# A nanobody against a Cuniculiplasma tetraphosphatase

The surface this nanobody covers is a patch of strands and loops, bordered on one side by a helix. It offers hydrophobic side chains to pack against, exposed backbone for hydrogen bonds, and several charged groups. It belongs to the asymmetrical bis(5'-nucleosyl)-tetraphosphatase of Cuniculiplasma. All structures and changes in binding described here come from computation, and none has been measured.

Target sequence: MVHESSSGIVIFRRMNEIQFLFLMKKDGNLDFPKGHIEKGENKTDAALRETLEETGIECKIIPGFEEKTDYYFYYDKNNIHKDLTLFLGEVEKNVKVKTSDEHEAYVWLNYDESLKFLKFDNQKNIITKAYNFIKEKLYVENN

Starting nanobody: DVQLQASGGGSVQAGGSLRLSCVASQNIGDNYQMGWYRQVPGSQRERVALIIGDNTILAGSVEGRFTISRDNAKNSIYLQMNNLKPEDSAVYYCRAGRKKDYWGQGTQVTVSS

Residues are numbered sequentially along each chain, without an antibody numbering scheme. Substitutions are always in the binder, and each mutant is built on and compared with the best design so far.

At the start, the binder's CDR1 pairs D30 with target K116, while its Q33 packs on target F117 and hydrogen-bonds to the backbone of target G28. In CDR2, L50 rests on target M24, I52 on target F117, and N55 and I57 on the strand around target V107. Framework residue R47 forms a salt bridge with target E104.

## CDR3 and CDR1 at the edges of the site

The first mutant carries G97I, in CDR3, and the predicted verdict is stabilizing for binding. The glycine has no steady contact with the target, and the isoleucine only grazes target D27 and G28. Elsewhere, binder Y37 gains a hydrogen bond to target E104, and binder R95 gains one to the backbone of target K26. Binder N55 trades its bond to the backbone of target W108 for one to target E113. Since the new side chain touches so little, the benefit may be indirect: a branched residue restricts a loop that glycine leaves flexible. G97I is carried forward.

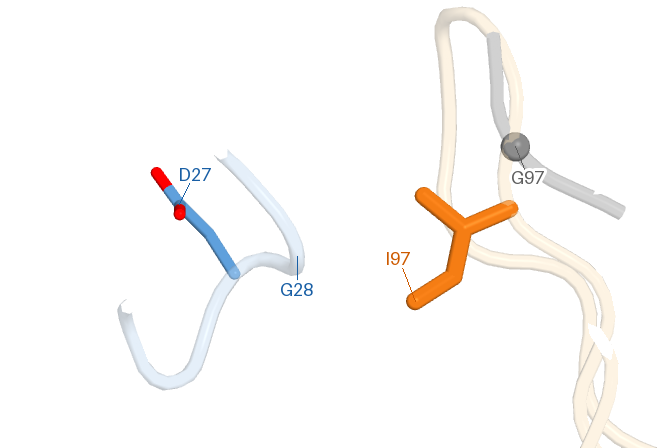
G97I beside target D27 and G28, with the old side chain in gray, the new one in orange and target residues in blue. Dashes in these pictures mark polar contacts in a single prediction; the discussion ignores those that don't recur across predictions.

Adding D30N to the binder should leave binding about the same. In CDR1, D30 forms a salt bridge with target K116, whereas the uncharged asparagine only brushes K116 and F117. The bridge therefore seems to be worth little, as often happens when water competes for both charges. D30 stays.

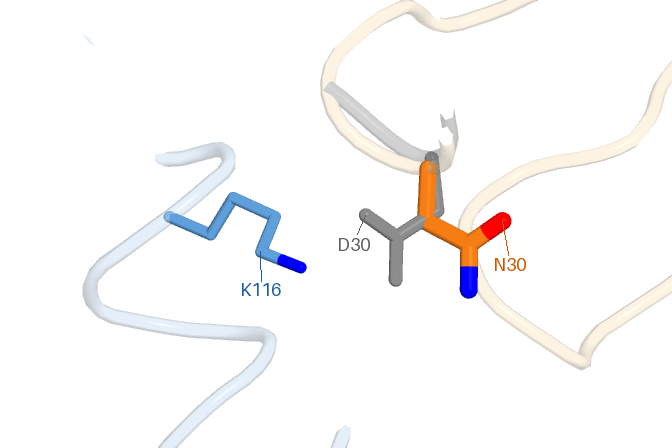
D30N and target K116.

## CDR1 and CDR2 along the helix

The thing to know about N31W with N55E is that the pair is predicted to weaken the interaction. In CDR1, N31 makes only glancing contact with target K116 and F117, and the tryptophan packs on K116. In CDR2, the glutamate keeps the packing on target V107 and gains a hydrogen bond to target Q19, but it replaces the bond to target E113 with a nearby negative charge. Repulsion is a plausible cost, though the two substitutions cannot be separated. Neither is kept.

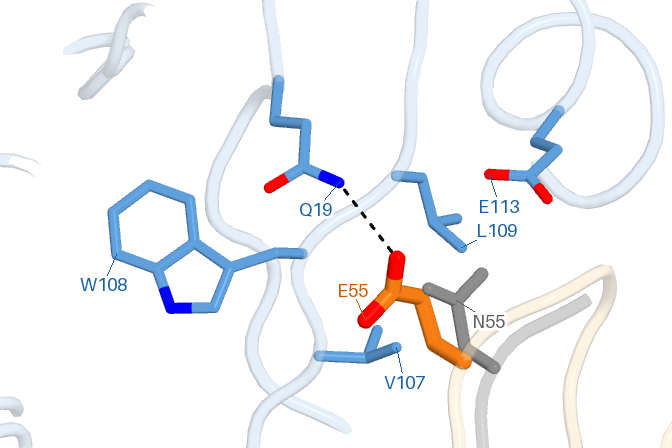
N55E among target Q19, V107, W108, L109 and E113.

Predicted affinity for the Y32F, N55Q mutant goes down. Binder position 32 skims target F117 with or without its hydroxyl. The glutamine at 55 packs on target V107 and W108 but lacks the hydrogen bond to E113. This time no charge is added, so the shorter asparagine may simply place its amide better. Y32F could also contribute, and both are dropped.

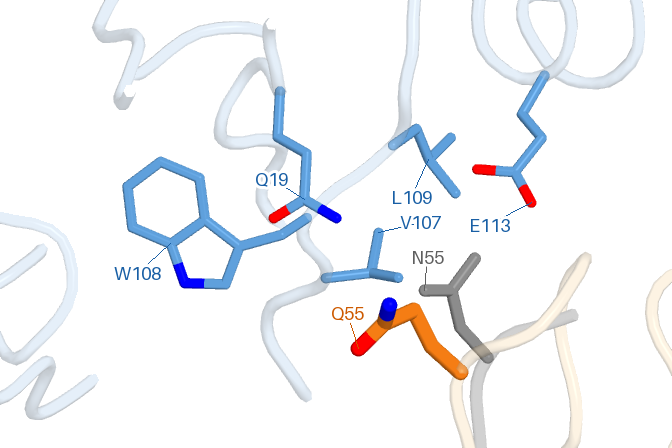
N55Q with target Q19, V107, W108, L109 and E113.

For G53T, in CDR2, the computed verdict is destabilizing. The glycine scarcely reaches target E113 and F117, while the threonine packs on both and hydrogen-bonds to E113. Binder N31 also gains a bond to target K116, and binder D54 moves clear of the like charge on E113. Against this, binder N55 switches from E113 back to the backbone of target W108. The contacts alone do not explain the loss, but a branched side chain may crowd the loop against the helix. The glycine stays.

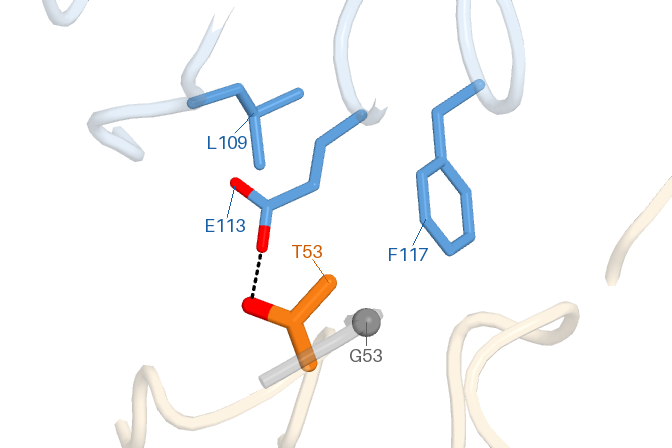
G53T next to target L109, E113 and F117.

Adding Y32P and D101N together should make binding much weaker. The proline, like the tyrosine, just grazes target F117. In CDR3, D101 has no steady target contact, and the asparagine brushes target D27. Such small differences do not account for so large a loss. Proline restricts the backbone and removes an amide hydrogen, so it may distort CDR1, although D101N is not cleared. The mutant is discarded.

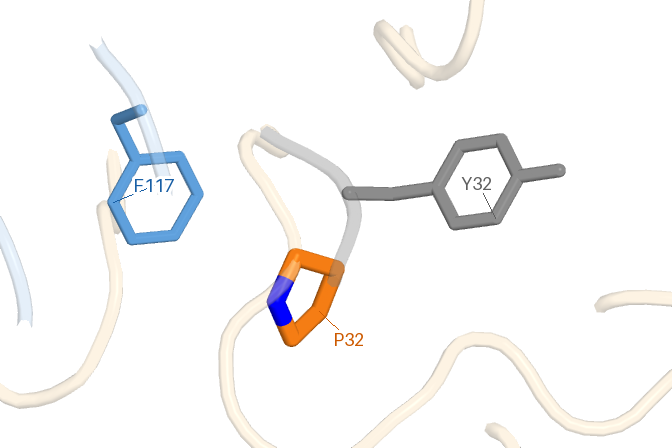
Y32P beside target F117.

## CDR2 over the strands and the adjoining helix

The combination of Y32V and L50P is predicted to weaken the interaction greatly. Beforehand, Y32 lightly touches target F117 and L50 packs on target M24. The mutant has no reliable modelled pose, so its contacts cannot be read. Proline at the base of CDR2 could both disturb the binder's strand and remove a hydrophobic partner for the methionine, with Y32V possibly adding to the damage. Neither is retained.

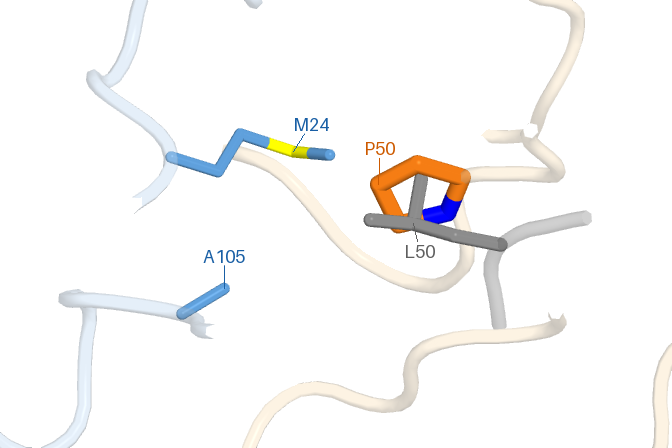
L50P near target M24 and A105.

Predicted affinity for the G53N mutant falls sharply. Where the glycine sits in slight contact with target E113 and F117, asparagine leaves the complex without a dependable pose. Taken with G53T, this suggests that there is little room beside the helix, even for a side chain able to hydrogen-bond. The best design so far is unchanged.

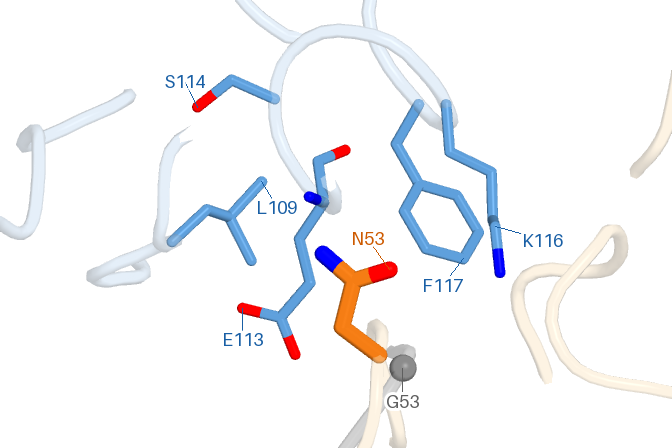
G53N laid onto the earlier design's pose, with target L109, E113, S114, K116 and F117.

The next substitution is I57W, and the modelled verdict is stabilizing. In the best design so far, the isoleucine packs only on target V107. The tryptophan instead lies along target H103, E104, A105 and Y106, where a loop runs into a strand. Binder N55 regains its bond to the backbone of target W108, while binder Y37 and R47 lose hydrogen bonds to target E104. A broad, flat ring seems to suit this stretch well enough to outweigh those losses. I57W joins G97I.

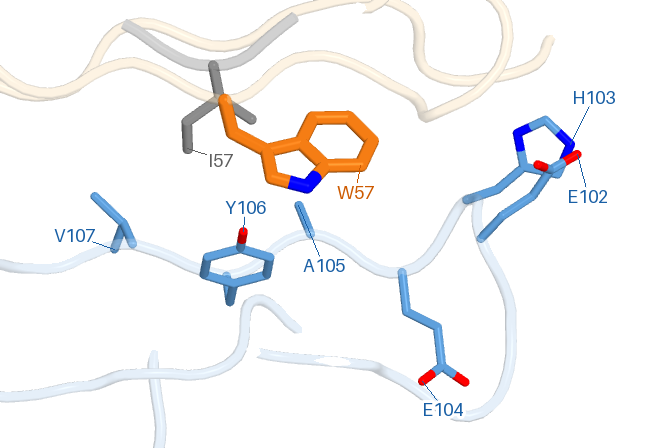
I57W along target E102, H103, E104, A105, Y106 and V107.

Adding Y32I and I52H should make binding far weaker. Binder Y32 is at the fringe of target F117, but I52 packs on both V107 and F117, bridging strand and helix. No trustworthy pose emerges for the mutant. A polar imidazole is probably a poor replacement between two hydrophobic side chains, although this pair cannot assign the blame. Both are left behind.

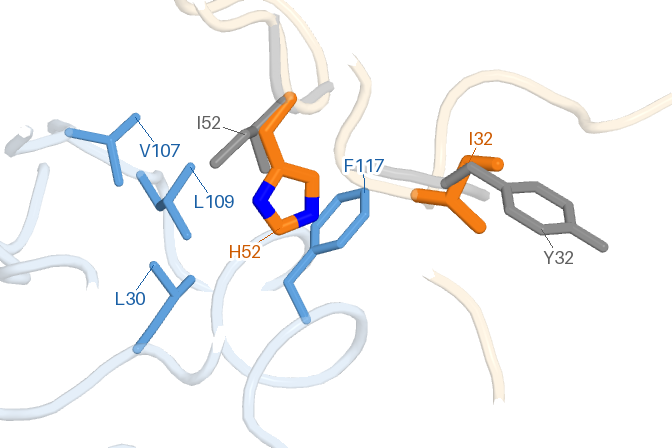
I52H and Y32I laid onto the earlier design's pose, with target L30, V107, L109 and F117.

Y32V with D54L is expected to weaken the interaction severely. The leucine removes the negative charge that D54 holds near target E113, but neither new residue makes steady contact, and the binder shifts. Binder Q33 loses its bond to the backbone of target G28 and its packing on F117, while binder N31 moves onto F117 and R47 moves from target A105 to E104. Y32 may help hold CDR1 in shape despite touching the target so lightly. That fits every mutant at this position, though none changes it alone. Y32 and D54 both stay.

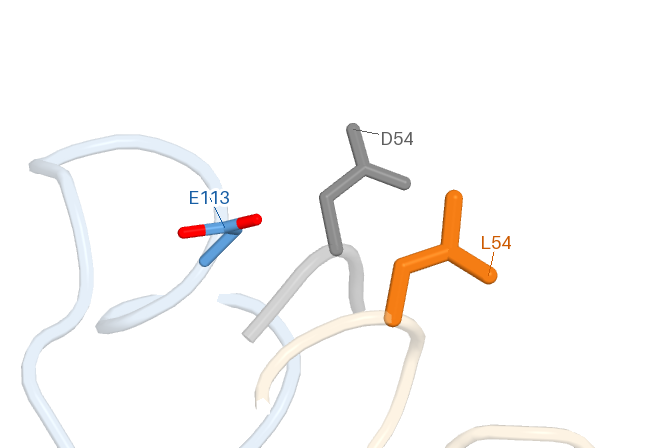
D54L and target E113.

Predicted affinity for the G53Y mutant drops steeply. Tyrosine puts a large ring where glycine only just meets target E113 and F117, and the complex cannot be modelled with confidence. As with threonine and asparagine, lack of space is the likely reason. The substitution is not kept.

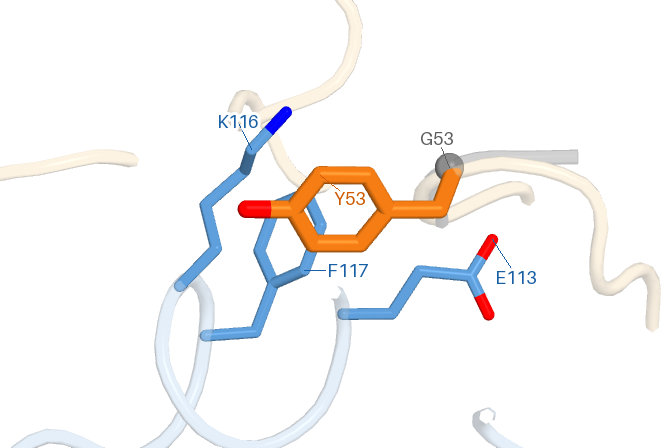
G53Y laid onto the earlier design's pose, with target E113, K116 and F117.

For D54S with W57I, the predicted verdict is destabilizing. The serine replaces a like-charge encounter with side-chain and backbone hydrogen bonds to target E113, although binder N55 loses its own bond there. Isoleucine at 57 packs on target A105 and V107, giving up the tryptophan's span from H103 to Y106, and binder R47 returns to target E104. Because I57W helps on its own, reversing it probably explains the loss, and the value of D54S remains unknown. The tryptophan and aspartate are retained.

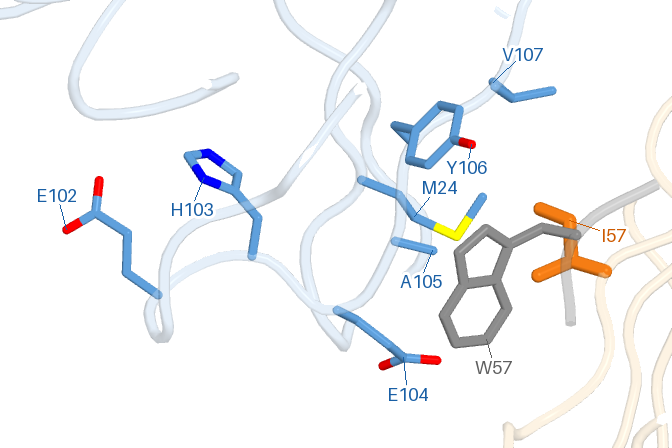
W57I with target M24 and the stretch from E102 to V107.

Adding I52L and G53A should make binding tighter. Leucine keeps the packing on target F117 and reaches M24 in place of V107. Alanine turns the glycine's faint contact into packing on target E113. Binder Q33 adds packing on target G28 and binder D54 is no longer close to E113, while binder N55 lets go of target V107 and the W108 backbone. A single methyl group may fill a space too small for the other side chains tried at 53, but the gain belongs to the pair. Both are carried forward.

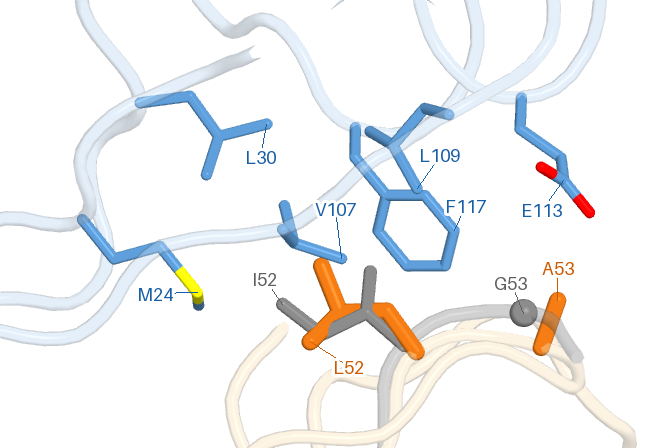
I52L and G53A among target M24, L30, V107, L109, E113 and F117.

The thing to know about L52F is that it is predicted to weaken the interaction markedly. Phenylalanine keeps the leucine's contacts with target M24 and F117 and adds L30, but its neighbours rearrange. Binder Q33 moves from target F117 to M24, binder E46 stops packing on target H103, and binder R47 loses its bond to the backbone of target K25. New bonds from binder Y37 and R47 to target E104 evidently do not compensate. The ring may be too bulky to let the rest of the binder settle, and leucine stays.

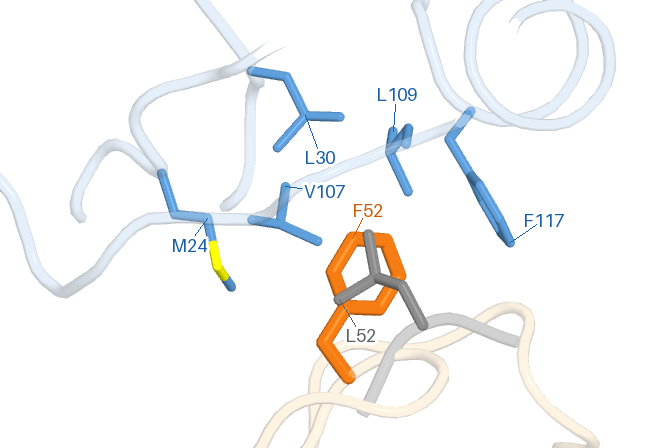
L52F with target M24, L30, V107, L109 and F117.

Predicted affinity for the L52H mutant goes down a long way. The leucine's packing on target M24 and F117 gives way to a complex with no credible pose. Here histidine is the only change, which supports the idea that a rigid, polar ring is unsuited to this hydrophobic spot. It is not kept.

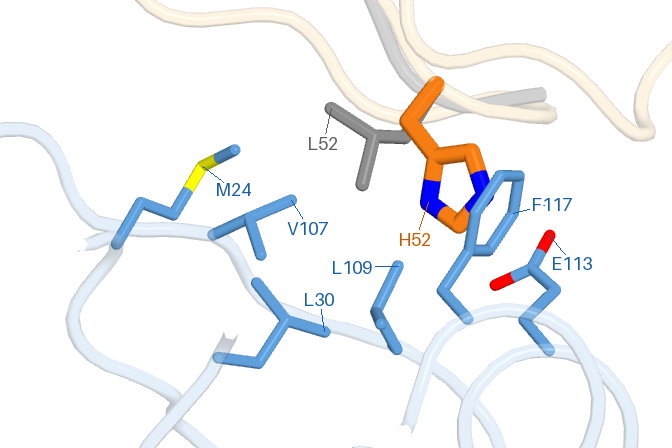
L52H laid onto the earlier design's pose, with target M24, L30, V107, L109, E113 and F117.

## The interface as a whole

The best design overall carries I52L, G53A, I57W and G97I. It is predicted to bind far better than the starting nanobody, and its interface is modelled with confidence.

Final nanobody: DVQLQASGGGSVQAGGSLRLSCVASQNIGDNYQMGWYRQVPGSQRERVALILADNTWLAGSVEGRFTISRDNAKNSIYLQMNNLKPEDSAVYYCRAIRKKDYWGQGTQVTVSS

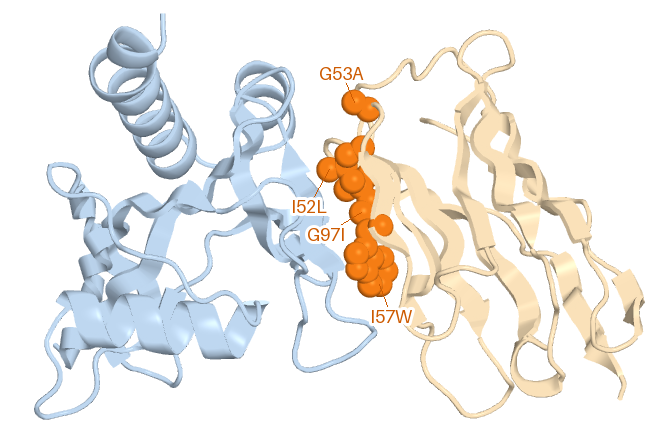
The whole final complex, with the target in pale blue, the binder in pale orange and side chains that differ from the start as orange spheres.

The predictions favor a binder that covers target M24 and F117 with aliphatic side chains, here L50 and L52, supported by Q33. They favor a broad aromatic ring at binder position 57 along target H103 to Y106. Facing target E113, they favor a very small residue at 53, with alanine and L52 the best pairing tried, and asparagine at 55 to supply a hydrogen bond. Isoleucine is preferred to glycine at 97, perhaps for loop shape.

Polar contacts surround this core. Binder Q33, R47 and R95 bond to the target backbone between M24 and G28, binder E46, R47, G60 and S61 hold target E102 and H103, and binder D30 and N31 meet target K116. Of these, only D30 is changed alone, and its charge appears dispensable.

The predictions argue against rings at 52 and anything larger than alanine at 53. Less firmly, because the evidence comes from paired substitutions, they discourage replacing Y32, putting proline at 50, or placing a longer or acidic side chain at 55. On this surface, an added contact appears to help only when the surrounding interface can accommodate it.